# Substitutions in a minibinder against an MmcQ/YjbR family protein

The target is an MmcQ/YjbR family DNA-binding protein from Acidobacteriota.

Target sequence: MDLDAIRAFCLSFPRATENLRWGEELCFKVGGKLFAVVGLGSVPQRITFKCSPETFAELTEREGIAPAAYAGRYKWATLEDLDVLSDAKLREAISNSYRMVAAKAKPANRRAKSRKQRPRTAKWTPVI

Starting binder: SDEYIMYVVYLLKYLYGLLDDDEFEEVVRDIFKDFSSKKREKLIEIAYKHKDDEDDKKAWEEVKKVLENN

Folding the sequences together gives this model.
Amino acid sequence: MDLDAIRAFCLSFPRATENLRWGEELCFKVGGKLFAVVGLGSVPQRITFKCSPETFAELTEREGIAPAAYAGRYKWATLEDLDVLSDAKLREAISNSYRMVAAKAKPANRRAKSRKQRPRTAKWTPVI
Amino acid sequence: SDEYIMYVVYLLKYLYGLLDDDEFEEVVRDIFKDFSSKKREKLIEIAYKHKDDEDDKKAWEEVKKVLENN
């Protein structure tokens, strides 16, 4: 998948938002917590996401996939290139990361959904 | 050195976004276990100078909370 496709897919999830940090990291969040991060400051670009223990063990045995720095203990994996996995495998991995992170996210906005920002007010992404 | 402290500051910003509160607390304790009180104070001082957004403020508040409860 290219970067535009990854962005569109991540933002298709309920309450997903995008934030560009430090000009170099494109962060995708649900409930204020990351489920995917694209490192823009490297060539090739890298992506980091959360895994189940089983998927983590499988993926990190593959060339081009490593435990995320300091977060590997918590089953975050980094692809050293966006193309290390097939499109179908990458979509599945991101989807699973989203589900795991969303399950732990606080539902504060649901209780006060009109009090602050709405979940679909993702920061503008001019990839565009 | 100051360069190492800056690295730790950026590392903590990144990890705060990735980890839930319990996981982040655990990592903060591991990173700081060998820091002197003076080094901890220096890091917090530098961290507040480099807060770029609301998540950075939340991260530093959590780090302070963890270190105070030691």

All structures and binding effects described here come from computation, not from experiment.

## Aspartate 53 to serine and aspartate 56 to arginine

Together, these substitutions appear to impair predicted binding severely. Both aspartates originally form salt bridges with target Arg21, and the variant cannot be placed reliably. Replacing two negative charges with a neutral and a positive side chain probably disrupts that pairing. The starting binder remains the working design.

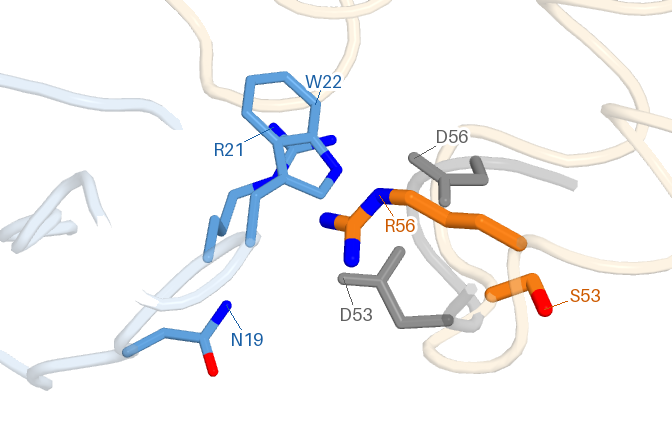
Binder Ser53 and Arg56, overlaid on the earlier pose near target Arg21 and Trp22, with old side chains gray, new ones orange and target residues blue. These views use one predicted model apiece and draw its polar contacts as dashes; the discussion ignores those that don't recur across predictions.

## Leucine 19 to glutamate

This variant should bind less avidly than the working design. Leu19, in the loop after helix 1, rests against target Tyr74 and hydrogen-bonds through the backbone to target Lys33. Glutamate leaves the binding mode uncertain, perhaps because a charge suits this aromatic surface poorly.

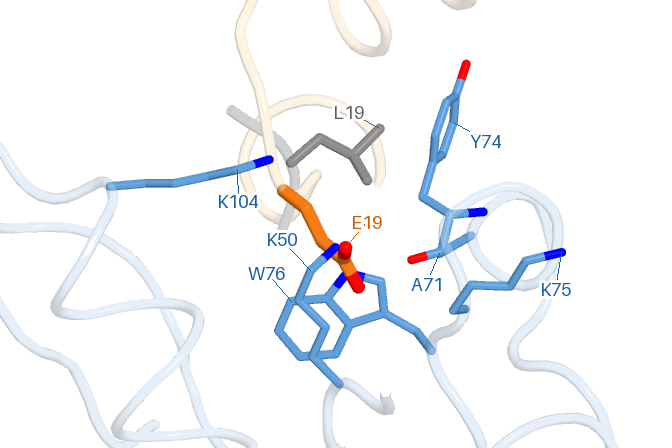
Binder Glu19, overlaid on the earlier pose near target Ala71, Tyr74 and Trp76.

## Leucine 19 to tyrosine

With tyrosine here, predicted binding goes down. No dependable placement emerges, although a ring could in principle replace leucine against target Tyr74. Shape may matter as well as charge.

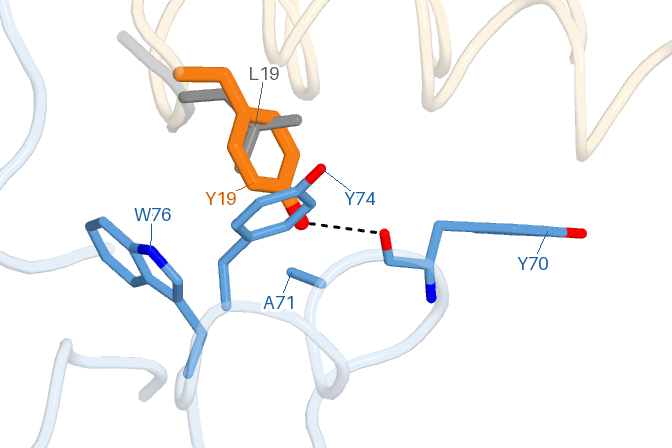
Binder Tyr19 with target Tyr70, Ala71, Tyr74 and Trp76.

## Lysine 13 to arginine

This substitution appears to leave predicted binding unchanged. Arginine preserves lysine's backbone hydrogen bond to target Arg21 and its contact with Trp22, while bringing its positive charge near Arg21. The working design keeps Lys13.

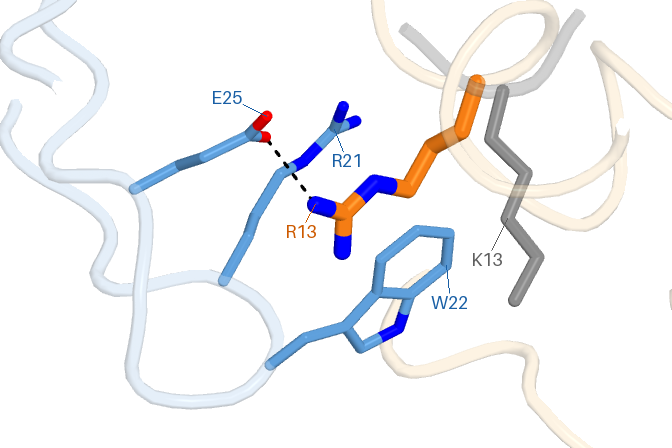
Binder Arg13 with target Arg21, Trp22 and Glu25.

## Leucine 19 to phenylalanine

The variant is expected to bind more weakly than the working design. Its placement is again unreliable, so tyrosine's hydroxyl is unlikely to be the whole problem. Leucine probably fits beside target Tyr74 better than either ring, and it stays.

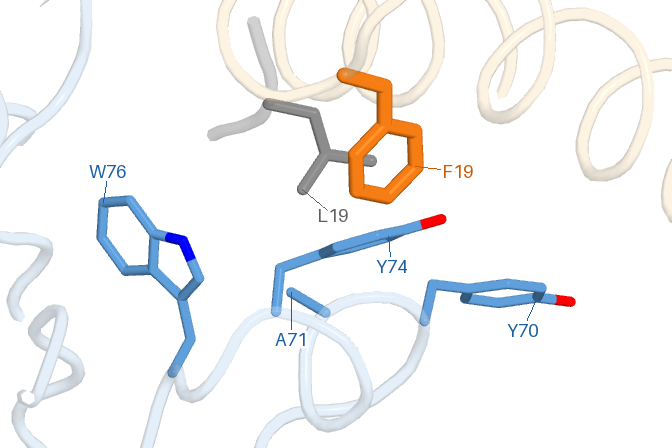
Binder Phe19 with target Tyr70, Ala71, Tyr74 and Trp76.

## Leucine 18 to methionine

Modelled binding rises with this substitution. Both side chains reach from the end of helix 1 to target Leu34 and Trp76, and flexible, unbranched methionine may fit between them more comfortably. Although binder Lys13 loses its backbone hydrogen bond to target Arg21, this variant becomes the working design.

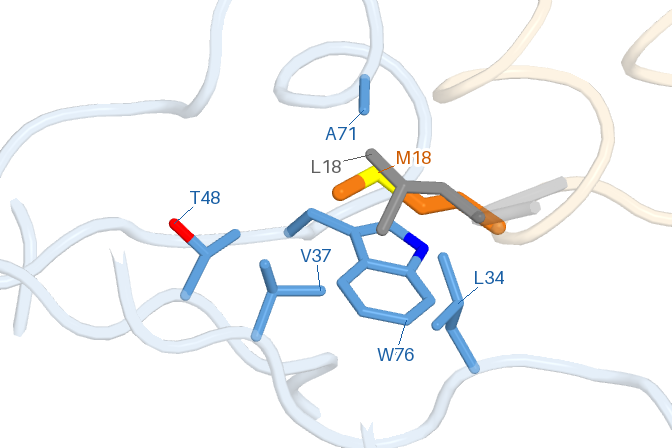
Binder Met18 with target Leu34, Val37 and Trp76.

## Leucine 11 to glutamate and leucine 19 to isoleucine

The pair appears to weaken predicted binding and is not retained. The leucines contact target Tyr70 and Tyr74, respectively, and without them the complex is poorly defined. Either the new charge or isoleucine's different branching could be responsible.

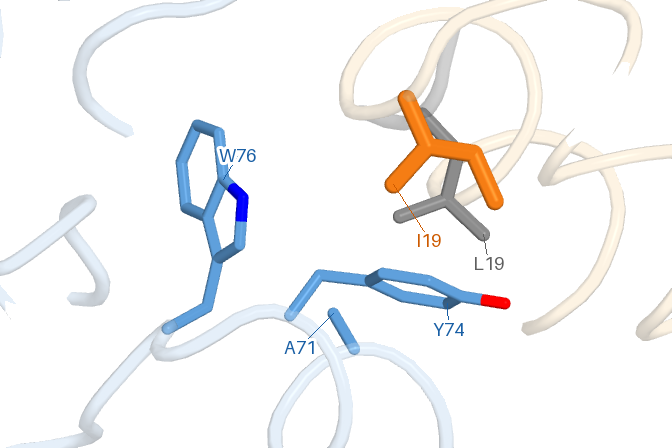
Binder Ile19 with target Ala71, Tyr74 and Trp76.

## Tyrosine 14 to tryptophan and aspartate 21 to isoleucine

This variant should bind about as well as the working design. Tryptophan keeps tyrosine's contact with target Glu25 but loses Val37. Binder Asp21 only grazes target Lys33, and isoleucine finds no lasting partner. Neither substitution is kept.

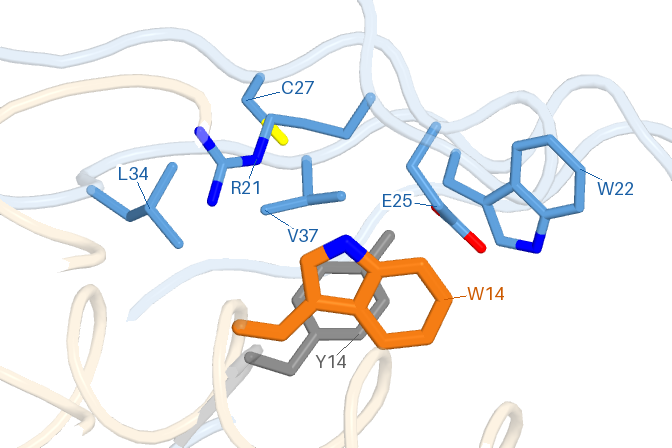
Binder Trp14 with target Trp22, Glu25 and Val37.

## Tyrosine 10 to lysine and aspartate 30 to glutamate

Predicted binding stays put with this pair. Lys10 retains tyrosine's contact with target Trp22 and adds a salt bridge to Glu24. Glu30 preserves aspartate's bridge to target Arg73, and binder Val27 gains target Tyr70. The added contacts bring no net benefit, and the working design is unchanged.

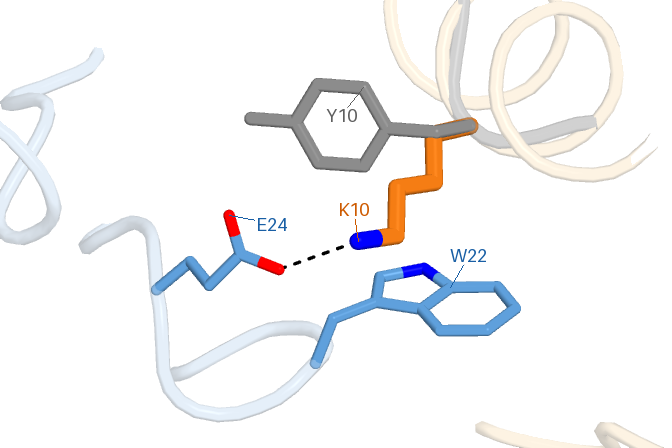
Binder Lys10 with target Trp22 and Glu24, with the old binder overlaid on the new pose.

## Tyrosine 14 to leucine

This substitution appears to improve predicted binding. Leucine keeps the contact with target Val37 but gives up Glu25. The binder shifts, bringing its Val27 against target Tyr70 and breaking its Asp52 hydrogen bond to target Trp22. A smaller side chain may let helix 1 settle better. Leu14 joins the working design.

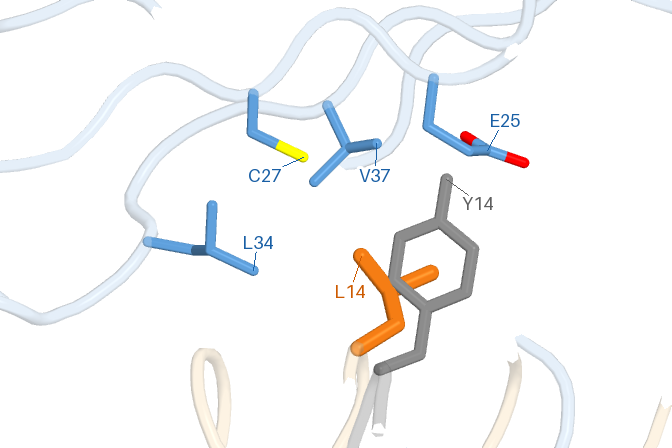
Binder Leu14 with target Glu25, Leu34 and Val37.

## Glutamate 23 to phenylalanine

The variant should bind far less avidly than the working design. Both residues lie against target Tyr74 from helix 2, but the binder moves with phenylalanine. The contacts do not explain so large a loss. Glu23 stays.

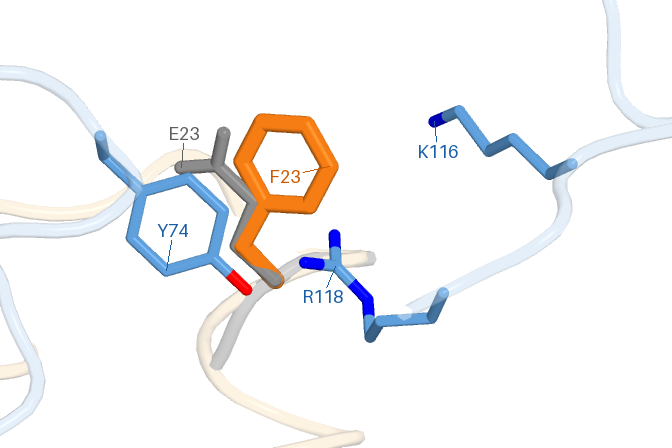
Binder Phe23 with target Tyr74, Lys116 and Arg118, with the old binder overlaid on the new pose.

## Tyrosine 10 to lysine and aspartate 20 to glutamate

With these substitutions, computed binding goes up. Lys10 again contacts target Trp22 and pairs with Glu24, while binder Leu14 gains Trp22. In the loop, Asp20's salt bridge to target Lys104 dwindles to a marginal contact with glutamate. Lys10 earlier belonged to a neutral pair, and neither substitution is tested alone, so the credit cannot be assigned. Both are carried forward.

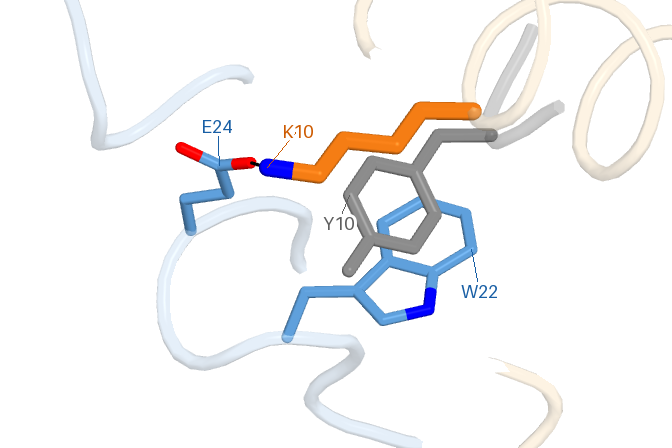
Binder Lys10 with target Trp22 and Glu24.

## Methionine 18 to phenylalanine

Phenylalanine appears to impair predicted binding. It keeps target Leu34 and Trp76 and also reaches Val37 and Thr48. Binder Leu19 gains target Ala71, but binder Val27 loses target Tyr74. The rigid ring may disturb neighboring packing despite its wider reach, and Met18 is retained.

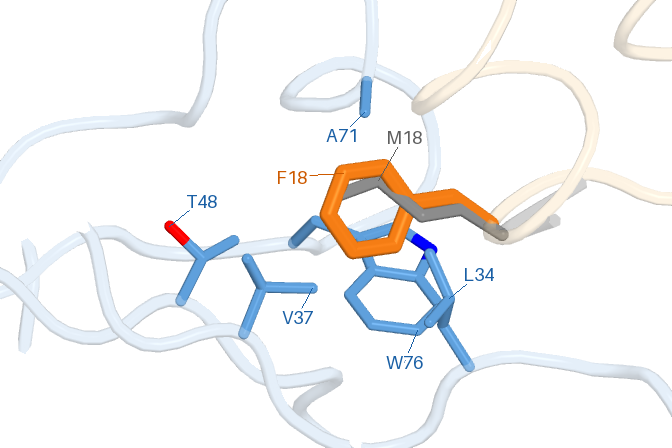
Binder Phe18 with target Leu34, Val37, Thr48 and Trp76.

## Tyrosine 16 to lysine

This variant is expected to bind more tightly than the working design, and replaces it. The backbone hydrogen bond from this helix 1 position to target Lys33 persists, now with like charges close together. Binder Leu15 loses target Ala71, and binder Asp55 loses its salt bridge to target Lys29. These contacts do not account for the gain.

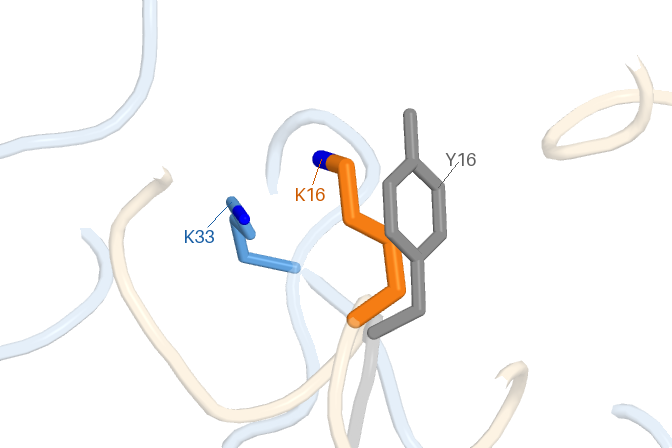
Binder Lys16 with target Lys33.

## Lysine 16 to tyrosine and methionine 18 to tryptophan

Predicted binding falls sharply, and the pair is dropped. Tyr16 lacks lysine's backbone hydrogen bond to target Lys33, and Trp18 keeps target Trp76 but loses Leu34. Binder Asp55 regains its bridge to target Lys29. Reversing the favorable Lys16 substitution probably contributes, and tryptophan's bulk may add to the loss.

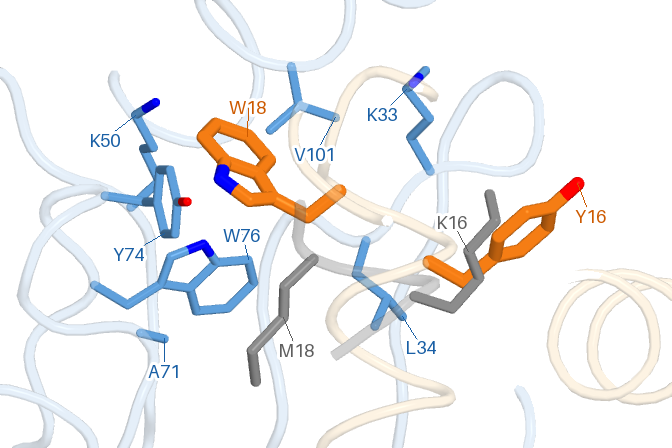
Binder Tyr16 and Trp18 with target Lys33, Leu34 and Trp76.

## Glycine 17 to leucine

This substitution appears to reduce predicted binding. Leucine preserves glycine's backbone-to-backbone hydrogen bond with target Leu34 and adds packing there, but the binder shifts. Its Asp53 and Asp55 gain salt bridges to target Arg21 and Lys29, while its Asp56 loses a hydrogen bond to target Trp22. So close an approach probably leaves little room for a large side chain. Gly17 stays.

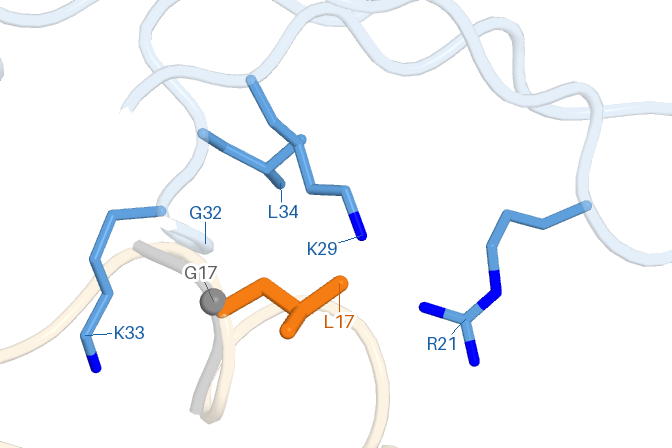
Binder Leu17 with target Arg21, Lys33 and Leu34.

## Methionine 18 to tyrosine

The variant should bind much more weakly than the working design. Like phenylalanine, tyrosine adds target Val37 and Thr48 to methionine's contacts. Binder Leu15 and Asp55 regain target Ala71 and Lys29, but binder Asp56 loses its hydrogen bond to target Trp22. Crowding, perhaps worsened by a hydroxyl in largely nonpolar surroundings, is a plausible cause. Met18 is kept.

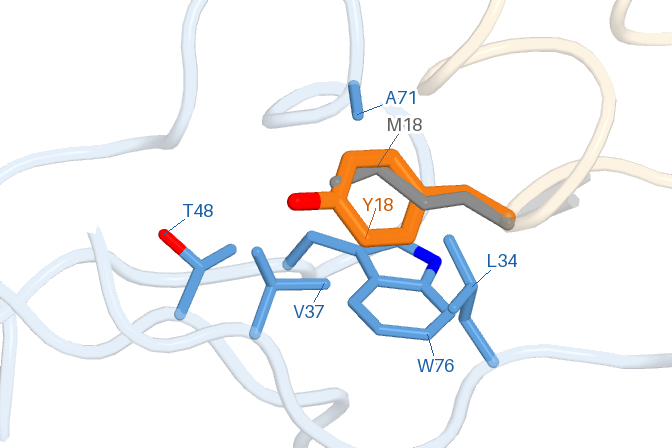
Binder Tyr18 with target Leu34, Val37, Thr48 and Trp76.

## The final design

The best design carries Lys10, Leu14, Lys16, Met18 and Glu20. It is predicted to bind far better than the starting binder, with a confidently modelled interface.

Final binder: SDEYIMYVVKLLKLLKGMLEDDEFEEVVRDIFKDFSSKKREKLIEIAYKHKDDEDDKKAWEEVKKVLENN

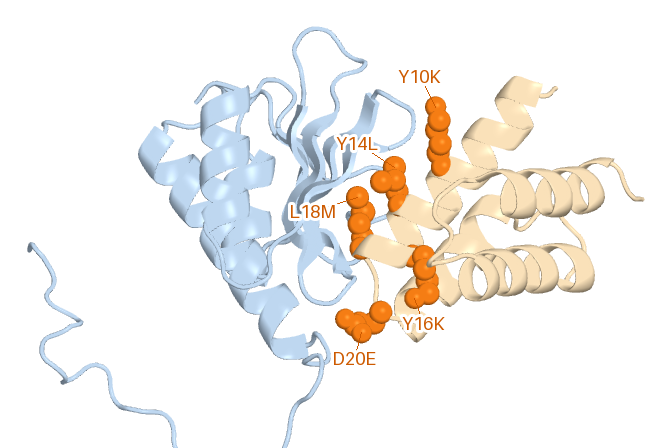
The final complex, with the target pale blue, the binder pale orange and side chains that differ from the start as orange spheres.

## What the predictions favor

The predictions favor a close fit at the end of helix 1 and the following loop: Gly17 bonded to the backbone of target Leu34, flexible Met18 against target Leu34 and Trp76, and Leu19 against target Tyr74. Earlier in that helix, they prefer leucine to tyrosine at 14, beside target Trp22 and Glu25, and lysine to tyrosine at 16, beside target Lys33. Position 13 accepts lysine or arginine.

Nonpolar binder residues Leu11, Leu15 and Ile31 cover target Tyr70, while Val27 and Glu23 meet target Tyr74. Charge pairs link binder Lys10 to target Glu24, binder Glu26 and Asp30 to target Arg73, and binder Asp56 to target Arg21, though their individual contributions are not isolated.

The predictions disfavor aromatic rings at 18, 19 and 23, glutamate at 19, leucine at 17, and the combined replacement of the acids at 53 and 56 with serine and arginine. Against this target, fit appears to matter more than additional contacts.